Scientist: How does a nanobody grip strands where greasy side chains lie among charged ones, and where backbone groups also need partners? The target is the mitochondrial large ribosomal subunit protein bL21m, from Euteleostomi.

Target sequence: MGQYGRLFAVVHFASRQWKVTSEDLILIGNELDLACGERIRLEKVLLVGADNFTLLGKPLLRKDLVRVEATVIEKTESWPRIIMRFRKRRNFKKKRIVTTPQTVLRINSIEIAPCLL

Starting nanobody: DVQLVESGGGLVQPGGSLRLSCAASGRTSSDYVDGWFRQAPGKEREFVVAILDERRTFDAVSLEGRFTISRDNAKNTVYLQINSLRPEDTAVYYCASLDLPGDYYLVSADGMDYWGQGTLVTVSS

Here is the predicted structure of the unmutated complex.
């Protein structure tokens, strides 16, 4: 891995594609069925590459060729947002504080066989 | 239009400390994820640290906790405190921001919306 420079990967996860490298953060405005602190493997890897090469899947790379690992580092609520509504009557104001569940993942590593050793 | 201007770079001895500032302008009261990235000569821009809000900061684990982000919303300024500087920390440091328009976003070199011009930090023995 160090001899090829920094790797990137395109993964399919949570119904979206993400171009990631190590230490990137993915924020998803849903509660996923994953525990905080859980380490997971992003199994659906479309491609992996570095400065000098790109390995493309057909459409996915084999699991024994590439490993993308992530950690669920936080499960929380989104930024509170204030939605103000004004009614015709001057003396009525309605504030709403809106939050949604959020899951934050950190990409730990991207590794390619045989360089996994 | 959002503009980010970094300052505070310079020459520092190994083991020293440095504080970088990022002045933001053109931002309203919208929510932003702010972060710091760096790029050493001949290398890709890499994530250093981000602040999602005043309670949630995340740093690159490989940097061993030596980098701390903070933000002063009243001054519209983002800070990076760098401690225990090493020669390998020599890089151009970039302030970056991500406007939070939805529920899915990426804090990465490819996912940020706005970038500063960068400030050079040189650590020499």
């Amino acid at each position: 891995m160090g001899q090829y420079g920094r790797l990137f990967a395109v993964v399919h996860f949570a119904s979206r594609q993400w171009k990631v490298t190590s230490e990137d953060l993915i924020l998803i405005g849903n509660e996923l069925d994953l525990a905080c602190g859980e380490r997971i493997r992003l199994e659906k890897v479309l491609l992996v590459g570095a400065d000098n090469f790109t390995l493309l899947g057909k459409p996915l790379l084999r699991k024994d060729l590439v490993r993308v690992e992530a950690t669920v580092i936080e499960k929380t609520e989104s930024w509170p947002r204030i939605i103000m509504r004004f009614r015709k009557r001057r003396n009525f104001k309605k504030k709403r504080i809106v939050t949604t569940p959020q899951t934050v993942l950190r990409i730990n590593s991207i590794e390619i066989a045989p360089c996994l050793l | 239009d959002v503009q980010l201007v970094e300052s505070g770079g310079g020459l520092v001895q190994p083991g020293g400390s440095l504080r970088l500032s990022c002045a933001a302008s053109g931002r309203t009261s919208s929510d932003y994820v702010d972060g710091w990235f760096r790029q050493a000569p001949g290398k890709e821009r890499e994530f250093v640290v981000a602040i999602l809000d005043e309670r949630r900061t995340f740093d690159a684990v490989s940097l061993e906790g030596r980098f701390t982000i903070s933000r002063d919303n009243a001054k519209n300024t983002v800070y990076l405190q760098i401690n225990s500087l090493r020669p390998e920390d020599t890089a151009v440091y970039y302030c970056a921001s991500l406007d939070l328009p939805g529920d899915y976003y990426l804090v990465s070199a490819d996912g940020m919306d706005y970038w500063g011009q960068g400030t050079l930090v040189t650590v020499s023995s």

Colleague: It has to match shape, charge and hydrogen bonding together. All structures and outcomes here are computed, with no affinity measurement behind them. Numbering runs sequentially along each chain, without an antibody scheme.

Scientist: Each variant is compared with the reference, the best design so far. What does p.Ala109Pro do in the binder's CDR3?

Colleague: Predicted affinity is essentially unchanged, so alanine stays. It has no steady target contact, and proline only grazes target Asp24.

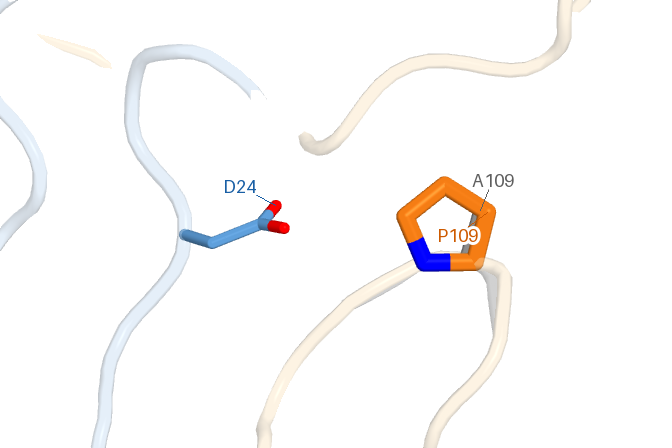
The p.Ala109Pro site beside target Asp24, with the old side chain gray, the new one orange and target residues blue. Dashes in these pictures mark polar contacts in a single prediction; the discussion ignores those that don't recur across predictions.

Scientist: And next door, p.Asp110Pro?

Colleague: That is expected to hurt. Binder Asp110 lies against target Lys19 in a salt bridge, whereas the proline variant has no reliable pose. Losing the charge and constraining the backbone could both matter.

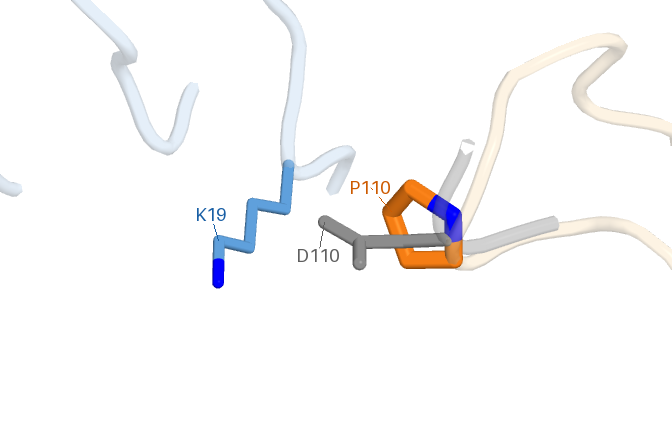
The p.Asp110Pro substitution with target Lys19.

Scientist: What about p.Arg56Asn/p.Tyr104Val?

Colleague: Predicted affinity decreases sharply, and no dependable complex emerges. In CDR2, Arg56 rests on target Glu74 and Thr76 and hydrogen-bonds to Gln102. In CDR3, Tyr104 covers target Arg16, Trp18 and Ile28 and hydrogen-bonds to Asn30. Both replacements are shorter, but this pair cannot apportion the blame.

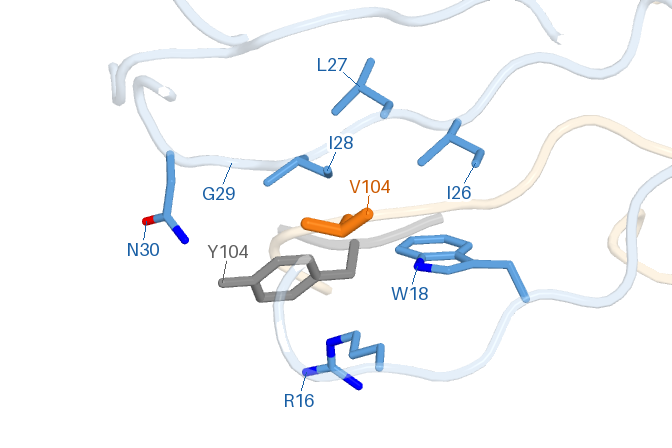
The p.Tyr104Val substitution laid onto the earlier pose, with target residues including Arg16, Trp18, Ile28 and Asn30.

Scientist: In CDR1, p.Val33Ile?

Colleague: It is expected to help, and this variant becomes the reference. Valine makes no lasting contact, but isoleucine reaches target Trp79, suggesting that one extra carbon bridges a hydrophobic gap. Binder Arg56 gains a salt bridge to target Glu74, and binder Ser62 a hydrogen bond to target Glu23. In exchange, binder Asp53 leaves target Trp79 and Arg56 leaves target Thr76.

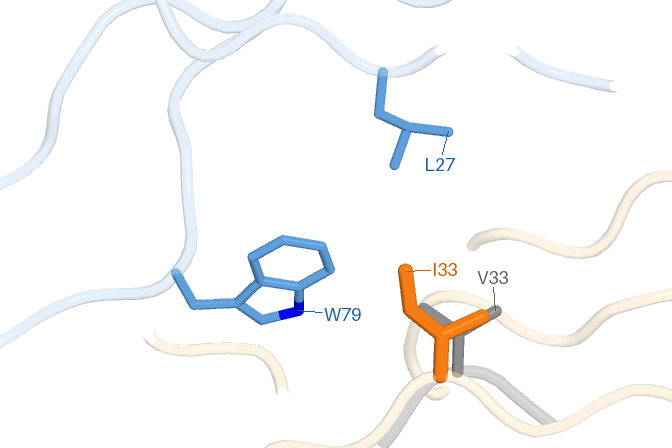
The p.Val33Ile substitution with target Leu27 and Trp79.

Scientist: Back in CDR3, p.Val107Arg?

Colleague: A large decrease in affinity is predicted. Binder Val107 sits against target Leu25, and their backbones hydrogen-bond. With arginine the pose becomes uncertain, probably because a long, charged side chain fits poorly at this greasy strand pairing.

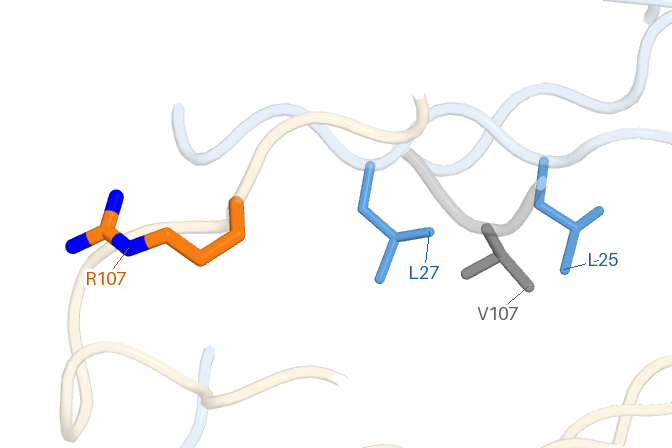
The p.Val107Arg substitution laid onto the earlier pose, with target Leu25 and Leu27.

Scientist: How does p.Arg56Trp fare?

Colleague: It is expected to hurt badly, leaving no credible pose. Tryptophan cannot supply arginine's salt bridge to target Glu74, and its rigid rings may be unable to reproduce the hydrogen bond to target Gln102.

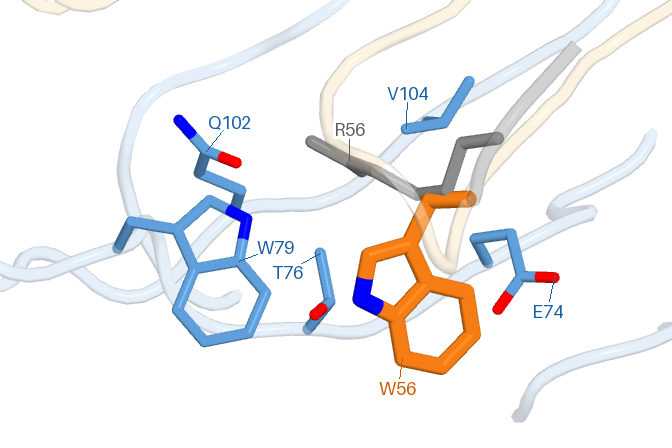
The p.Arg56Trp substitution near target Glu74, Thr76 and Gln102.

Scientist: And the isomer swap p.Ile33Leu?

Colleague: Predicted affinity decreases. Leucine gives up target Trp79 and only brushes Leu27. Binder Leu52 loses its contacts with both, and the Arg56 salt bridge goes. New contacts elsewhere, including binder Phe47 on target Leu25, apparently fail to compensate. Where the side chain branches seems to matter.

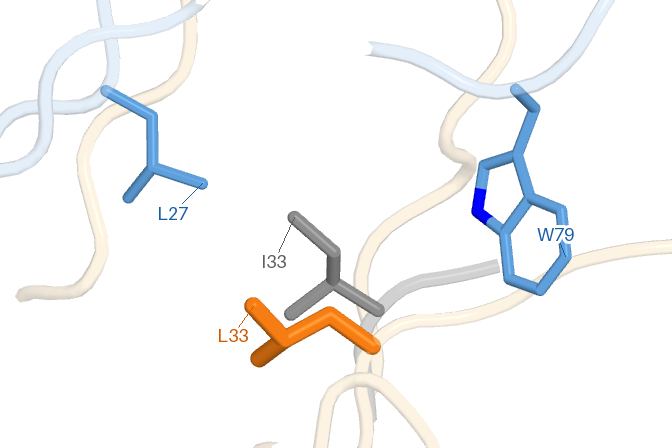
The p.Ile33Leu substitution with target Leu27 and Trp79.

Scientist: What happens with p.Tyr105Met in CDR3?

Colleague: Predicted affinity increases, so methionine is carried forward. Both residues pair their backbone with target Leu27 and nestle against Leu27 and Trp79. The contacts therefore don't explain the gain, though a flexible, nonpolar chain may settle there more easily.

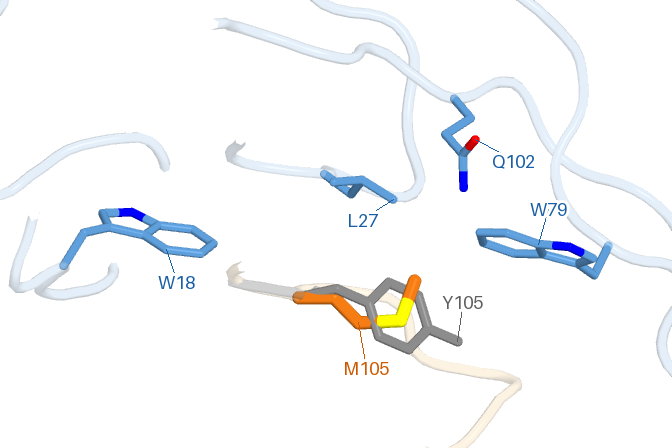
The p.Tyr105Met substitution among target Trp18, Leu27, Trp79 and Gln102.

Scientist: What does p.Ile33Glu do?

Colleague: Modelled affinity decreases steeply, with no trustworthy pose. A carboxylate replaces the hydrocarbon touching target Trp79, and shielding that charge from water would probably be costly.

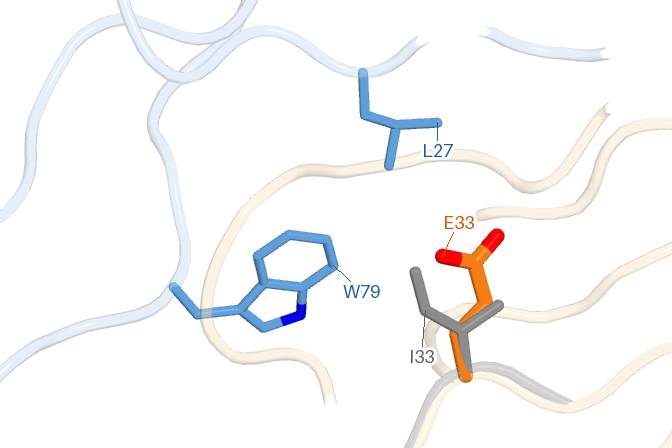
The p.Ile33Glu substitution laid onto the earlier pose, with target Leu27 and Trp79.

Scientist: And p.Arg56Asn by itself?

Colleague: This is expected to hurt. Asparagine merely skims target Glu74 and Thr76, losing the salt bridge and the bond to Gln102. Binder Ile33 and Met105 also slip off target Trp79, and Ser62 loses a hydrogen bond to target Glu23. The decrease is milder than with p.Arg56Asn/p.Tyr104Val, hinting that Tyr104 matters too, although the references differ.

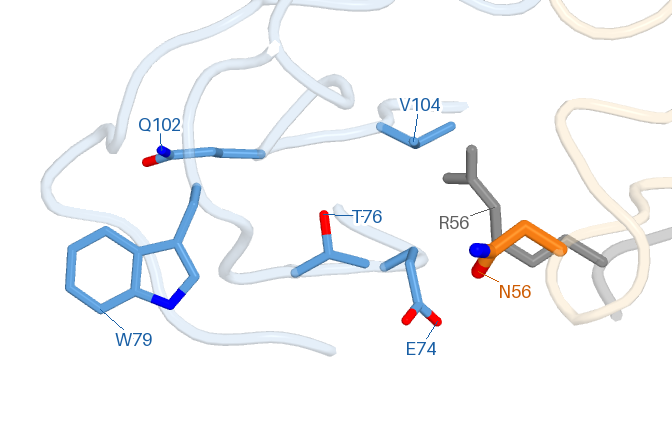
The p.Arg56Asn substitution near target Glu74, Thr76 and Gln102.

Scientist: In CDR3 again, p.Ser108Lys?

Colleague: Expect it to hurt greatly. Binder Ser108 tucks against target Asp24, but the lysine variant cannot be placed with confidence. Although lysine complements that aspartate's charge, it may be too bulky or be repelled by target Lys19.

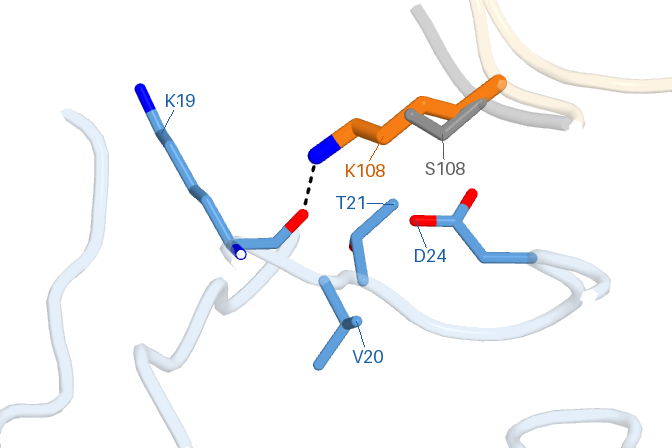
The p.Ser108Lys substitution with target Lys19, Val20, Thr21 and Asp24.

Scientist: What about p.Gly102Ser in the same loop?

Colleague: Predicted affinity decreases. Neither residue touches the target consistently, so contacts offer no explanation. Perhaps the loop needs a backbone shape that glycine adopts more readily.

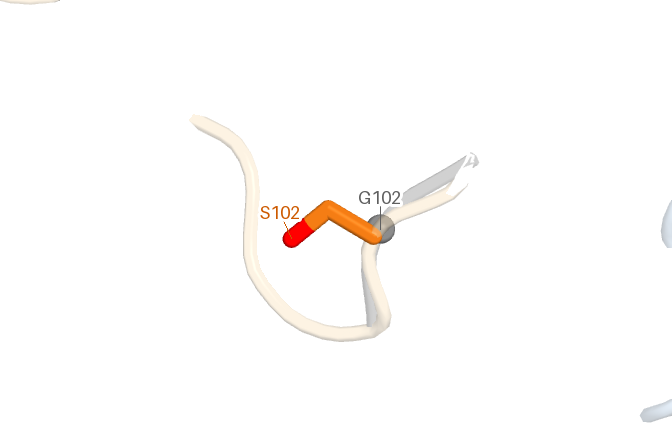
The p.Gly102Ser substitution, with no target residue close enough to draw.

Scientist: And its neighbor, p.Asp103Leu?

Colleague: Little change in affinity is predicted, and aspartate stays. Leucine keeps the backbone hydrogen bond to target Gly29, trading a salt bridge with target Arg81 for packing on Gly29. At target Trp79, binder Asp53 comes into contact as Ile33 and Met105 withdraw. That salt bridge looks replaceable.

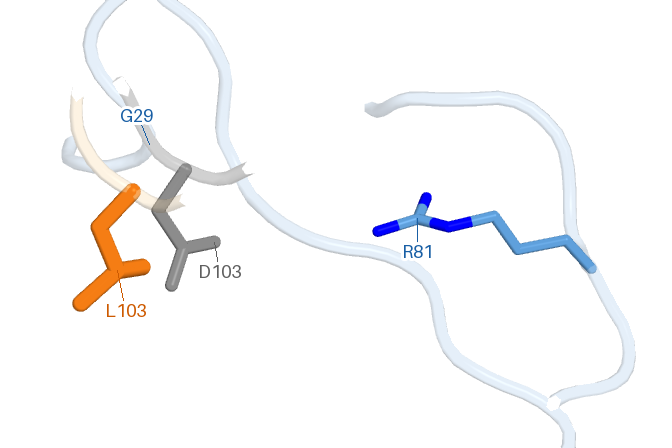
The p.Asp103Leu substitution with target Gly29 and Arg81.

Scientist: How about p.Ser108Asp/p.Asp110Lys?

Colleague: The pair is expected to hurt severely and yields no convincing pose. Aspartate replaces the serine beside target Asp24, while lysine replaces the salt-bridge partner of target Lys19. Both could create repulsion between like charges, but their effects cannot be separated.

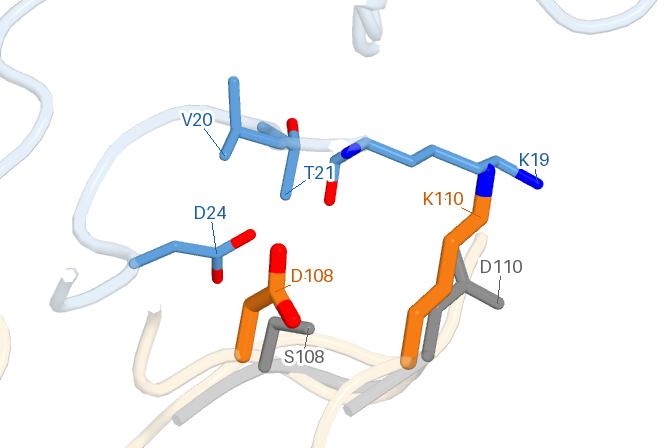
The p.Ser108Asp/p.Asp110Lys substitutions laid onto the earlier pose, with target Lys19, Val20, Thr21 and Asp24.

Scientist: And p.Ser108Gly/p.Ala109Pro?

Colleague: Together they increase predicted affinity, and both join the reference. Glycine makes only glancing contact with target Asp24, while proline rests on target Thr21, which alanine does not. Proline alone is neutral in the starting design, so glycine may let the loop bend and seat the ring. Without a glycine-only variant, neither can take the credit.

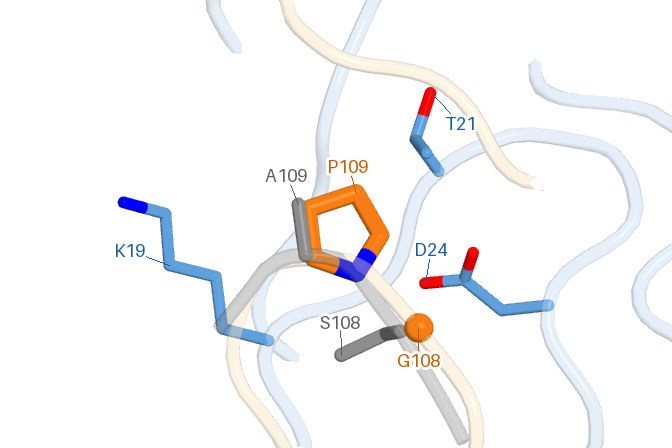
The p.Ser108Gly/p.Ala109Pro substitutions with target Lys19, Thr21 and Asp24.

Scientist: What does p.Pro101Lys do in CDR3?

Colleague: Predicted affinity holds about level, so proline remains. It leans on target Trp79, whereas lysine finds no steady partner. Also lost are binder Ile33's contact with Trp79, binder Glu46's packing on target Arg6, and binder Asp103's salt bridge to target Arg81. Why these losses cost so little is unclear.

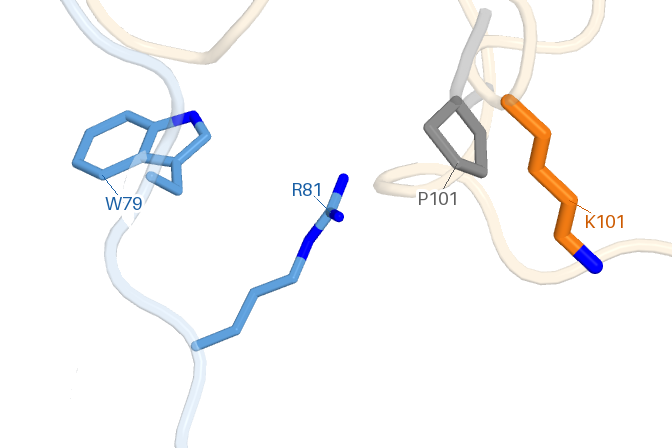
The p.Pro101Lys substitution with target Trp79 and Arg81.

Scientist: Which design comes out best overall?

Colleague: The one carrying p.Val33Ile/p.Tyr105Met/p.Ser108Gly/p.Ala109Pro. Its predicted affinity is far above the starting design's, and its interface is modelled with confidence.

Final nanobody: DVQLVESGGGLVQPGGSLRLSCAASGRTSSDYIDGWFRQAPGKEREFVVAILDERRTFDAVSLEGRFTISRDNAKNTVYLQINSLRPEDTAVYYCASLDLPGDYMLVGPDGMDYWGQGTLVTVSS

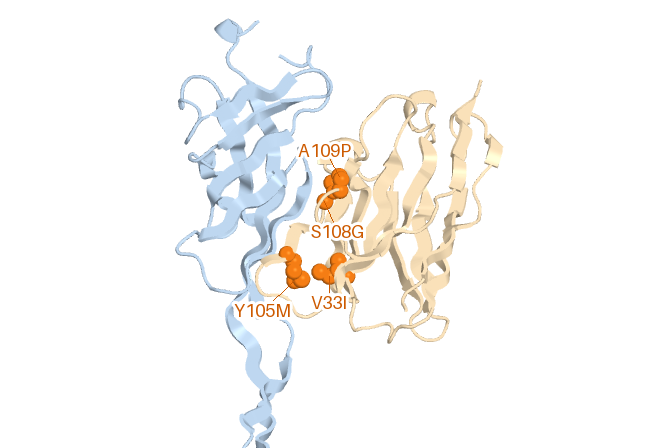
The whole final complex, with the target pale blue, the binder pale orange and side chains that differ from the start as orange spheres.

Scientist: So what does this target want from a binder?

Colleague: The predictions favor a CDR3 whose positions 103, 105 and 107 pair backbones with target Gly29, Leu27 and Leu25. They favor methionine at 105 and compact, nonpolar valine at 107, with binder Tyr104 and Leu106 covering target Trp18. Isoleucine at 33 best suits target Trp79. Binder Phe47 and Phe58 cover target Leu25, although no variant tests them.

Among the charges, they favor keeping binder Arg56 opposite target Glu74 and Gln102, and binder Asp110 opposite target Lys19. The loop does best with glycine at 102 and a glycine-proline pair at 108 and 109, while 101 and 103 tolerate the changes tried. The predictions argue against charged side chains at 33, 107 and 108, leucine at 33, and giving up the salt bridges at 56 and 110.